Side-chain replacements in a nanobody designed against an anti-sigma F factor antagonist

A site where a β-strand lies beside a helix poses a mixed chemical problem: a binder must accommodate backbone hydrogen-bonding groups, nonpolar side chains and charges of both signs within a small area. The site considered here belongs to the anti-sigma F factor antagonist from Eubacteriales, and the binder is a 123-residue nanobody (VHH). All structures and changes in binding are predicted, not measured.

Target sequence: MHVKFQMTDDILIASVFGELDHHSAAAVRDEIDQTMEAFQCRHLILDFEKVTFMDSSGIGVVLGRYNKVTRKDGRIFLAGCSEFVEKILYMAGVFSLVDRQKNVQDALCLLKGQRQMQMEVSASGE

Starting nanobody sequence: DVQLVESGGGLVQPGGSLRLSCAASGFTSSIKSMGWFRQAPGKEREFIGAITLDRGTEFYAVSEWGRFTISRDNSKNTLYLQMNSLRPEDTAVYYCAAGDIRYLGKAEDYKYWGQGTLVTVSS

In silico complex, binder last:
């Protein structure tokens, strides 16, 4: 299991590979949190396209990041979940809190479109 | 002493590819990450990406969108930057850097730097 990060502006994309379970969850959590802080990112996209397995520890990683991101007025998306991972997250009630998108590009488009609209309103109001 | 020596820079046509190497020596257990930066004339150094030495966790600036790949050969203590689909905007001096903190994306946090290798993308 490993994590690959991509970042633009204040958006962090965390791509998780392999199993997100009780053996890996703490490391994944720590890497995401430290990377968010180091790059001062406000928004998070969790890319689960390559997640092959998930248990309740993985659900905790998602919900913990939801709480942390929303406290700073950020957005969080789940992208690319397999049918298996979606069922687990659905049964845990995650999607009542965390938005899902088909892929990272769709999540990025929503965040960049929303950000550009906010900047345009700001500039016109000044 | 920690030493970083970049190589592989040169003149390349738009659309071409180039692989930069960074030979590292003198590393202690305190070194946690290695990365690539670039500096175009008149610009500040720009973060390209980095890799952690313990788990190989990769970090990238999204502006490159998969055109650039960082990899490491542990047996030779060498960091690579594979650059594909090169454009004139990629013209810069490329620097290898190393630091004692795992999650570094700012140039000021890196303690050790190579001398840089020039990449020119021009027809």
């Amino acid at each position: 299991m490993h994590v690959k990060f991509q970042m633009t502006d204040d958006i962090l994309i965390a791509s998780v590979f392999g199993e997100l379970d009780h053996h890996s969850a703490a490391a994944v959590r720590d890497e995401i949190d430290q990377t968010m802080e180091a790059f001062q990112c406000r928004h998070l996209i969790l890319d689960f396209e390559k997640v092959t397995f998930m248990d309740s520890s993985g659900i905790g990683v998602v919900l913990g990041r939801y709480n942390k991101v929303t406290r700073k007025d950020g957005r969080i998306f789940l992208a690319g979940c397999s049918e298996f991972v979606e069922k687990i997250l659905y049964m845990a009630g995650v999607f009542s809190l965390v938005d899902r998108q088909k892929n990272v590009q769709d999540a990025l488009c929503l965040l960049k479109g929303q950000r550009q609209m906010q900047m345009e309103v700001s500039a016109s109001g000044e | 002493d920690v030493q970083l020596v970049e190589s592989g820079g040169g003149l390349v046509q738009p659309g071409g590819s180039l692989r930069l190497s960074c030979a590292a020596s003198g590393f202690t257990s305190s070194i946690k990450s290695m990365g690539w930066f670039r500096q175009a004339p008149g610009k500040e150094r720009e973060f390209i990406g980095a890799i952690t030495l313990d788990r190989g966790t990769e970090f990238y600036a999204v502006s490159e969108w998969g055109r650039f790949t960082i990899s490491r050969d542990n047996s030779k203590n060498t960091l690579y930057l594979q650059m594909n689909s090169l454009r004139p905007e990629d013209t810069a001096v490329y620097y290898c850097a190393a630091g004692d903190i795992r999650y570094l994306g700012k140039a000021e946090d890196y303690k050790y730097w190579g001398q840089g290798t020039l990449v020119t993308v021009s027809s």

Residues are numbered sequentially along each chain, not by an antibody scheme. In the starting model, binder Glu58 in CDR2 and framework residues Tyr60 and Val62 form backbone hydrogen bonds with the target strand at Phe5 and Met7. Binder Arg55, Thr57 and Arg102 surround Glu31 on the target helix, and binder Phe59 lies between strand and helix. Each step is made from, and compared with, the current lead, which is initially the starting design.

Step 1. The predicted grip of the Y103F variant on the target neither tightens nor loosens appreciably. Binder Tyr103, in CDR3, rests against target Gln34, whereas phenylalanine rests against Phe39, farther along the same helix. The replacement removes only a hydroxyl group, which appears to contribute little in this version of the loop. The starting design remains the lead.

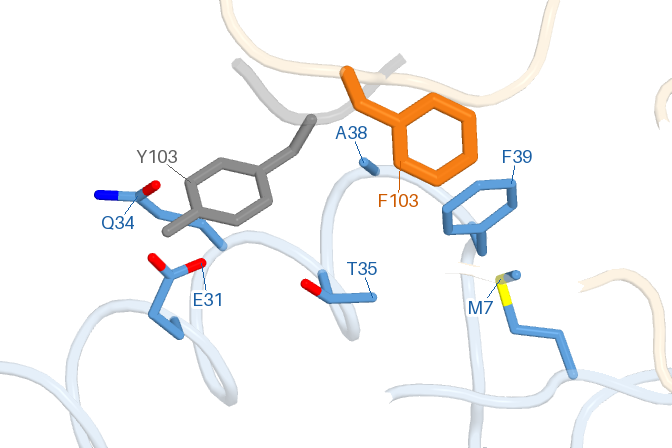
Y103F near target Gln34, Thr35 and Phe39, with the old side chain in gray, the new one in orange and target residues in blue. The close-ups each come from a single predicted structure, whose polar contacts are dashed; only those that persist from model to model count as bonds in the text.

Step 2. According to the prediction, the R55Y/Y103T variant binds the target worse than the current lead. In the lead, Arg55 of CDR2 forms a salt bridge with target Glu31, and binder Tyr103 contacts target Gln34. The variant cannot be placed reliably, so its contacts are unknown. Loss of the charge, loss of the ring at position 103, or both could be responsible, and neither replacement is kept.

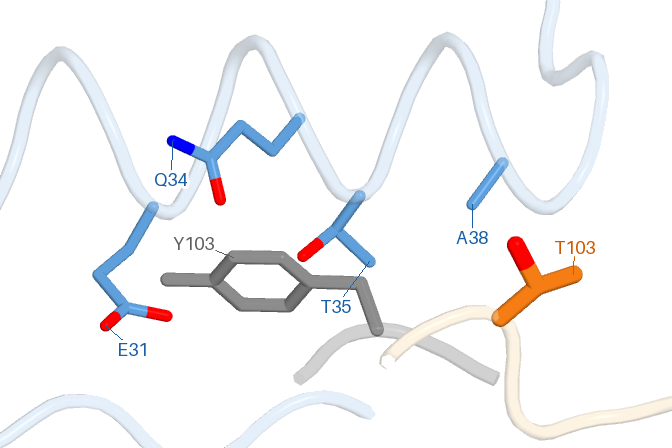
Y103T with target Glu31, Gln34, Thr35 and Ala38.

Step 3. The computed affinity conferred by T57S trails that of the current lead. Binder Thr57, in CDR2, lies against target Phe5 and Glu31 and hydrogen-bonds to the latter; no dependable model of the serine complex is obtained. Serine keeps the hydroxyl but lacks the methyl group, which suggests that the packing or β-branched shape of threonine matters here. Thr57 stays.

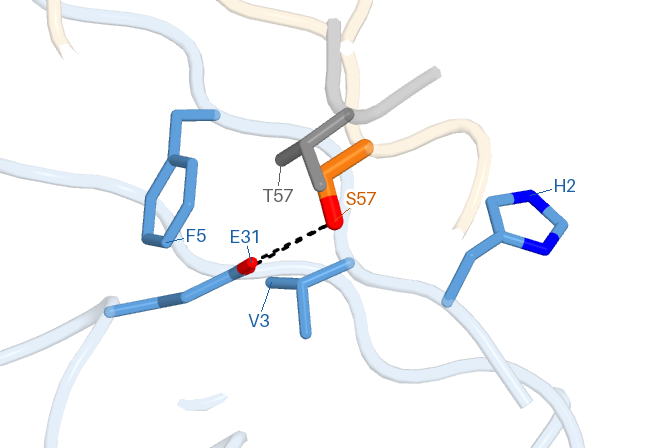
T57S with target Val3, Phe5 and Glu31.

Step 4. The modelled grip of the F59W variant is about the same as that of the current lead. Binder Phe59, in CDR2, contacts target Phe5, Met7 and Thr35. Tryptophan keeps the first two and reaches target Phe39 in place of Thr35. This largely nonpolar patch seems to accept a larger ring without rewarding it, and the replacement is not carried forward.

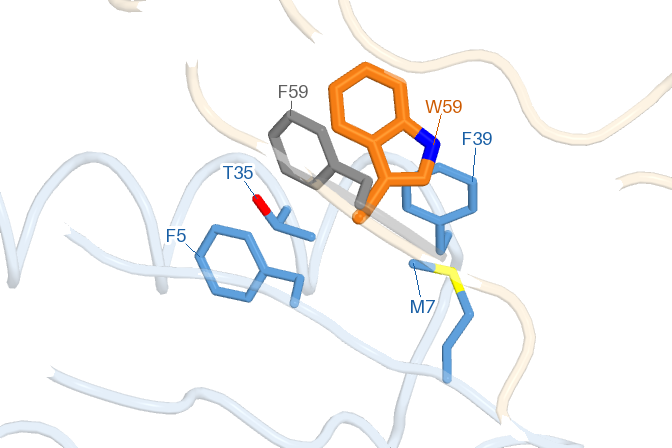
F59W among target Phe5, Met7, Thr35 and Phe39.

Step 5. The R55I/T57I variant is predicted to bind much as the current lead does. Binder Ile55 only grazes target Glu31, where arginine forms a salt bridge, and Ile57 stays against target Phe5 but gives up threonine's contacts with Glu31. Meanwhile, target Lys4 gains a salt bridge with binder Glu58 and loses its contact with binder Tyr60. Isoleucine is β-branched like threonine, so its fit, or the new ion pair, may offset the lost polar contacts. The lead is unchanged.

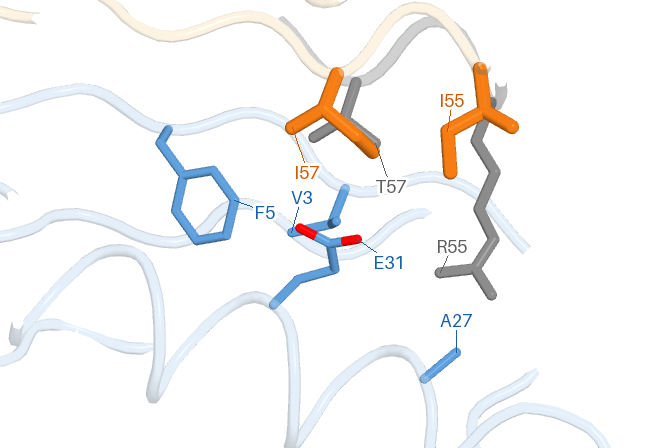
R55I/T57I with target Val3, Phe5, Ala27 and Glu31.

Step 6. The predicted affinity conferred by L104T/G105P exceeds that of the current lead. In CDR3, residue 104 only brushes target Phe39 as either leucine or threonine, but Pro105 settles against this ring, which glycine scarcely reaches. Binder Glu58 gains a salt bridge with target Lys4. In exchange, binder Phe59 and Tyr60 lose contact with target Thr35 and Lys4, respectively, and binder Val62 loses its backbone bond to target Met7. Proline may add nonpolar contact and restrain the loop, although its effect cannot be separated from that of threonine. The double variant becomes the current lead.

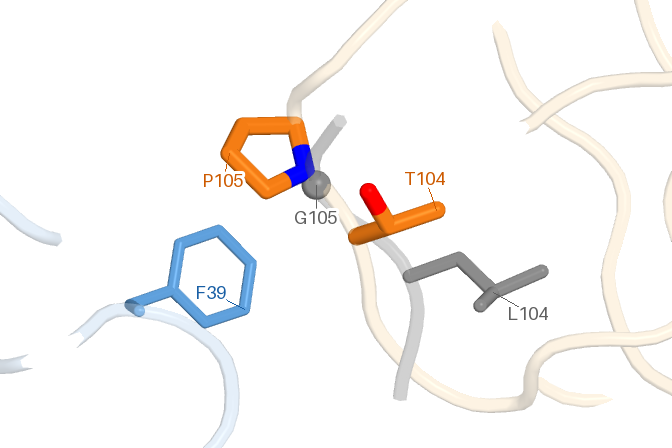
L104T/G105P beside target Phe39.

Step 7. The computed grip of the E58F/R102H variant loosens greatly. Each replacement removes an ion pair present in the lead: binder Glu58 with target Lys4, and CDR3 residue Arg102 with target Glu31. Phenylalanine is uncharged, and histidine is shorter than arginine and mostly neutral, so neither is a likely substitute. The variant has no reliable bound arrangement, and the loss cannot be divided between the positions. Both replacements are dropped.

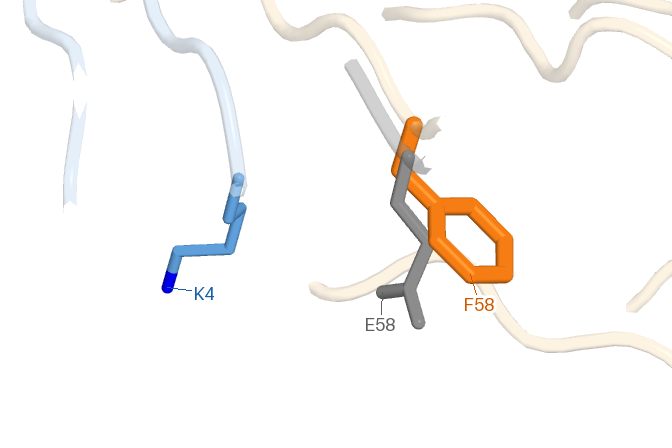
E58F beside target Lys4.

Step 8. According to the prediction, the E58Q/Y103H variant binds far worse than the current lead. In this lead, binder Tyr103 hydrogen-bonds to target Glu31 and lies against Gln34 and Phe39. The smaller, more polar histidine may cover that surface poorly, while glutamine at binder position 58 cannot form the salt bridge to target Lys4. Both explanations are inferences, because the variant's position on the target is uncertain. The lead stands.

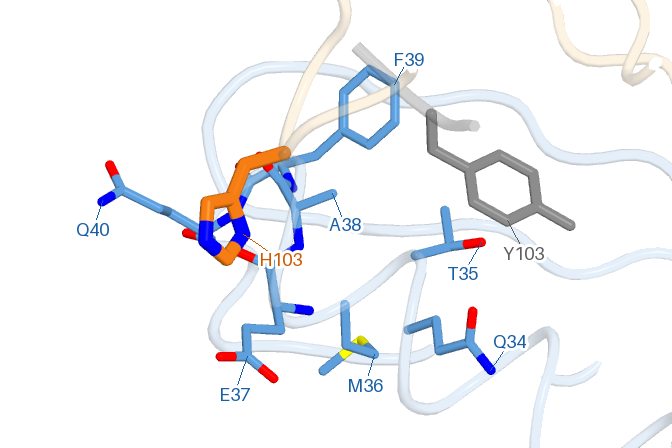
Y103H, with the variant laid onto the earlier design's pose, near target Gln34, Thr35, Ala38 and Phe39.

Step 9. The expected affinity conferred by E58K/F59Y falls far below that of the current lead. Lysine puts a positive charge at the binder position that faces target Lys4. Tyrosine adds a hydroxyl to a ring that, in the lead, sits among target Phe5, Met7 and Phe39. Charge repulsion and burial of a polar group are both plausible costs, but no trustworthy structure is available to show either. The pair is not retained.

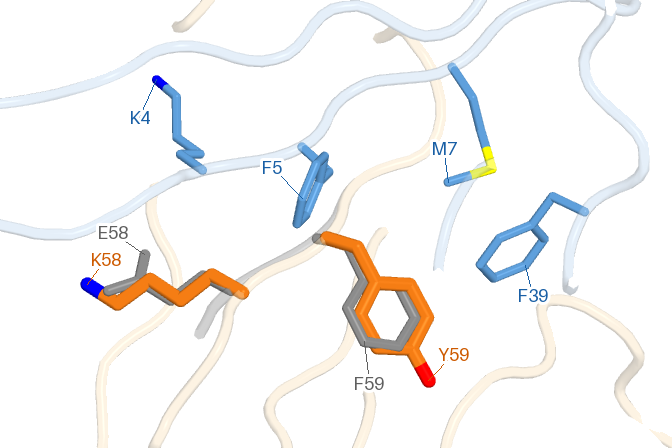
E58K/F59Y with target Lys4, Phe5, Met7 and Phe39.

Step 10. With E58Q alone, the predicted grip on the target loosens sharply. Binder Glu58 lies along target Lys4, pairs with its charge and forms a backbone hydrogen bond with target Phe5. Glutamine has nearly the same size and the same backbone, yet the variant cannot be positioned with confidence. The negative charge therefore seems important, perhaps because it helps hold the paired strands in register. Its loss could also account for steps 7 to 9, which consequently say little about the accompanying replacements. Glu58 is kept.

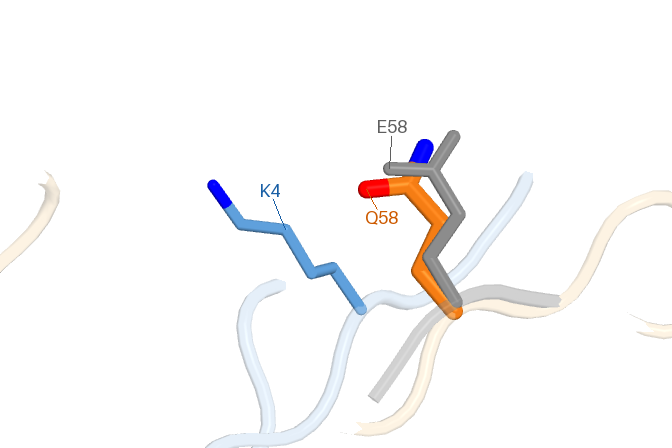
E58Q beside target Lys4.

Step 11. The R55Y/T104L variant is predicted to bind worse than the current lead. Binder Arg55 contacts target Ala27 and pairs with Glu31, whereas tyrosine merely skims target His2 and Glu31. Binder Thr57 and Tyr103 also lose their hydrogen bonds to that glutamate. Binder residue 104 stays at the margin of target Phe39, but the peripheral changes of step 6 reverse: binder Phe59, Tyr60 and Val62 regain their contacts, and Glu58 loses its salt bridge. A weaker polar network is a reasonable explanation, with either replacement a possible cause. Neither is adopted.

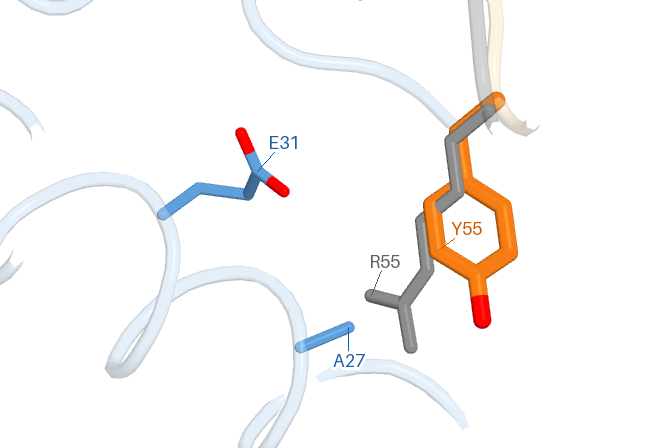
R55Y with target Ala27 and Glu31.

Step 12. The modelled affinity conferred by K32Y/P105Y trails that of the current lead. Binder residue 32, in CDR1, has no persistent target contact before or after, and Tyr105 lies against target Phe39 as proline does. Binder Phe59, Tyr60 and Val62 gain contacts with target Thr35, Gln6 and Met7, respectively, but target Glu31 loses its salt bridge with binder Arg102 and its hydrogen bond with Tyr103. The bulky ring may shift CDR3, although an indirect effect from position 32 is also possible. The lead is retained.

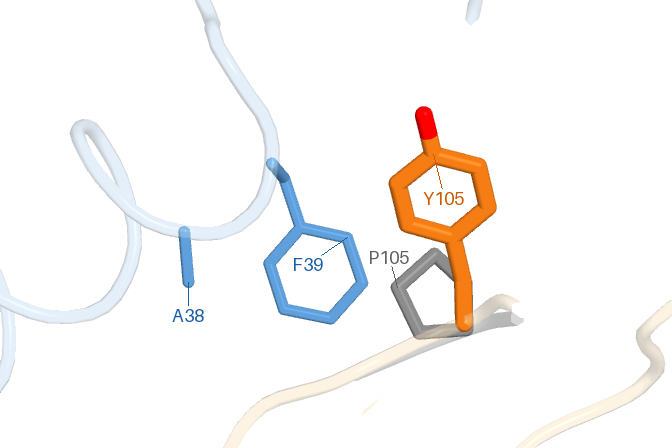
P105Y with target Ala38 and Phe39.

Step 13. The computed grip of the R102Y/Y103N variant loosens markedly. Binder Tyr102 makes no lasting contact where arginine pairs with target Glu31. Binder Asn103 still touches target Phe39 but loses tyrosine's contacts with Glu31 and Gln34. Binder Phe59 recovers target Thr35, and binder Val62 its backbone bond to target Met7, evidently without compensating. The likely cost is that CDR3 releases much of its hold on the helix, and the pair is discarded.

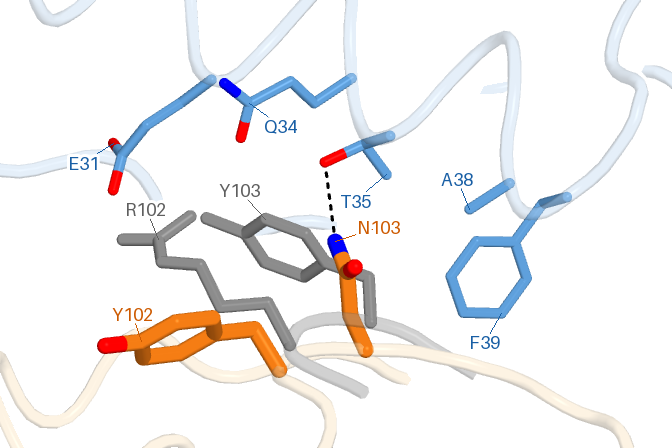
R102Y/Y103N with target Glu31, Gln34 and Phe39.

Step 14. According to the prediction, the T57Q/Y103F variant binds far worse than the current lead. Both replacements remove binder hydroxyls that can hydrogen-bond to target Glu31, and glutamine puts a longer side chain where threonine fits against target Phe5. The modelled complex is too uncertain to supply new contacts. Since Y103F is neutral in step 1, suspicion falls mainly on Gln57, although the CDR3 loop has changed since that comparison. The lead does not change.

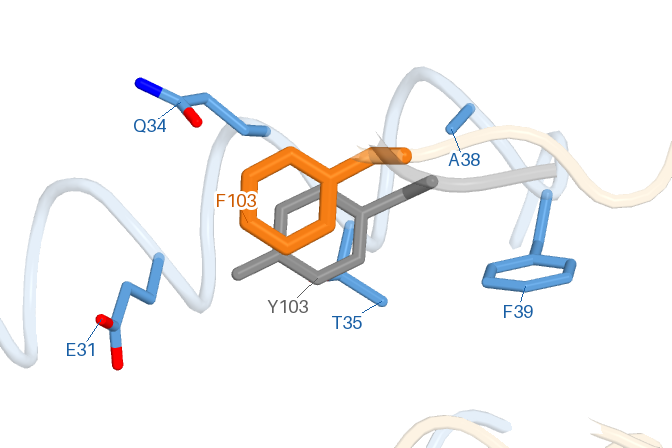
Y103F with target Glu31, Gln34, Ala38 and Phe39.

Step 15. The predicted affinity conferred by T57M lies far below that of the current lead. Methionine cannot reproduce threonine's side-chain hydrogen bond to target Glu31, and the variant finds no well-defined placement. Isoleucine also lacks that bond, however, and is tolerated alongside R55I. Taken with the serine and glutamine variants, this suggests that binder position 57 needs a compact, β-branched side chain, which favors an extended backbone and can sit against target Phe5. Threonine remains.

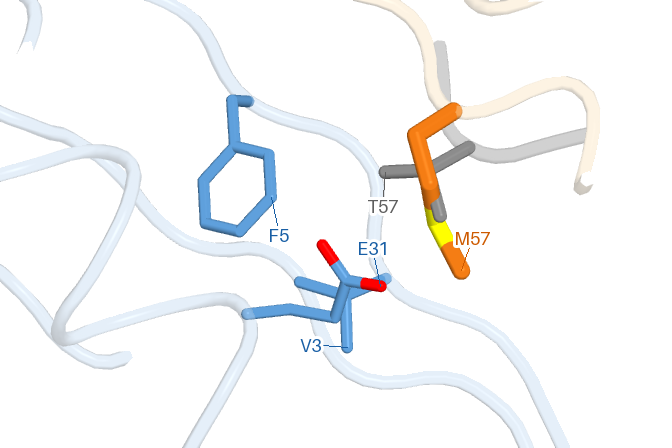
T57M with target Val3, Phe5 and Glu31.

Step 16. The modelled grip of the Y103V/P105S variant tightens greatly. Binder Val103 gives up tyrosine's hydrogen bond to target Glu31 but contacts Thr35 and Ala38 as well as Gln34 and Phe39. Binder Ser105 keeps proline's contact with target Phe39. In addition, binder Phe59 regains target Thr35, and binder Val62 re-forms its backbone bond with target Met7. A small nonpolar side chain and a less constrained loop may let CDR3 seat closely on the helix while the strands stay fully paired. The gain belongs to the two replacements jointly, and this variant becomes the current lead.

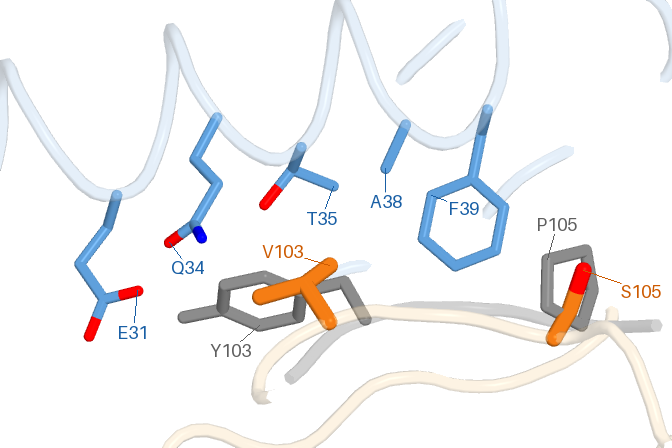
Y103V/P105S with target Gln34, Thr35, Ala38 and Phe39.

Step 17. The I31L/R55G variant is predicted to bind worse than the current lead. Binder residue 31, in CDR1, has no stable contact with the target in either form, while Gly55 loses arginine's salt bridge to target Glu31 and offers nothing in its place. That uncompensated loss, possibly with greater flexibility in CDR2, is the simplest interpretation, though an indirect effect of Leu31 is not excluded. Neither replacement is kept.

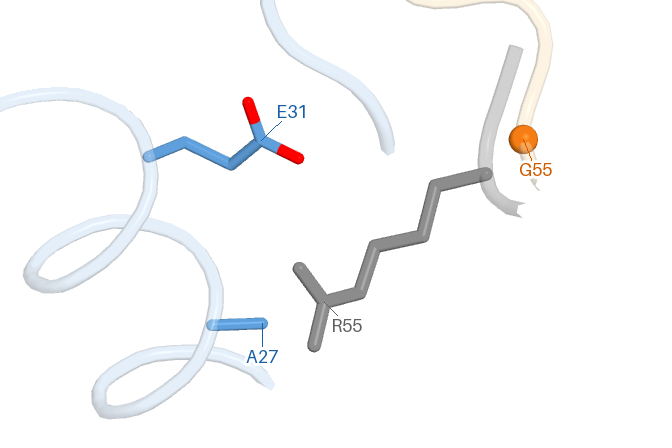
R55G with target Ala27 and Glu31.

Step 18. The computed affinity conferred by V103F exceeds that of the current lead. Binder Phe103 keeps target Gln34 and Phe39 and trades Thr35 and Ala38 for Glu31. Binder Phe59 gains target Met7 and loses Thr35, while binder Thr57 no longer packs against target Glu31. The ring may help by spanning a longer stretch of the helix. Small size at position 103 is thus unlikely to explain step 16, and the neutral result of step 1 suggests that the neighboring loop residues matter. The replacement is carried forward.

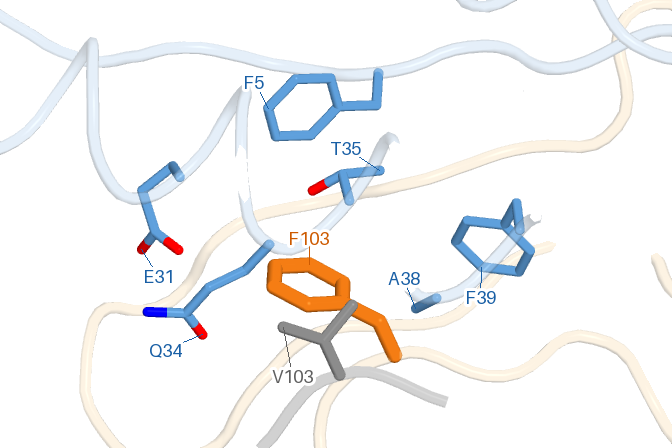
V103F with target Glu31, Gln34, Thr35, Ala38 and Phe39.

The best design overall is the product of step 18. It differs from the start by Y103F/L104T/G105S, is predicted to bind far better, and has a confidently modelled interface.

Final nanobody sequence: DVQLVESGGGLVQPGGSLRLSCAASGFTSSIKSMGWFRQAPGKEREFIGAITLDRGTEFYAVSEWGRFTISRDNSKNTLYLQMNSLRPEDTAVYYCAAGDIRFTSKAEDYKYWGQGTLVTVSS

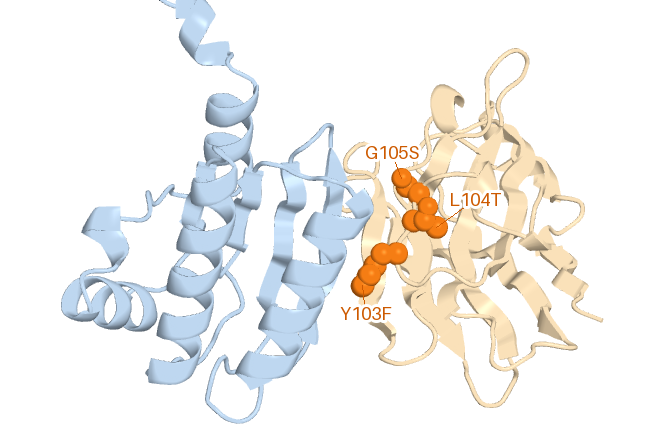
The whole final complex, with the target in pale blue, the binder in pale orange and the side chains that differ from the start as orange spheres.

The predictions favor a binder that pairs with the target strand and covers the adjacent helix. Binder Glu58, Tyr60 and Val62 supply the backbone hydrogen bonds to target Phe5 and Met7. Position 58 needs a negative charge opposite target Lys4, and position 57 appears to need a β-branched side chain against target Phe5. Phenylalanine or tryptophan at position 59 suits the patch formed by target Phe5, Met7 and Phe39. Framework Trp65 covers target Gln6, Ile13, Val104 and Leu108, although no step tests it.

On the helix, the favored arrangement places binder Arg55 and Arg102 around target Glu31, with Arg102 also hydrogen-bonding to target Gln34. Support for both arginines comes from paired replacements, and Arg55 is dispensable in R55I/T57I. Binder position 103 does best with a nonpolar side chain against target Gln34 and Phe39, with phenylalanine ahead of valine when Thr104 and Ser105 follow. The predictions argue against neutralizing or reversing the charge at position 58, placing serine or a long flexible side chain at position 57, and stripping the polar partners from target Glu31 without compensating contacts.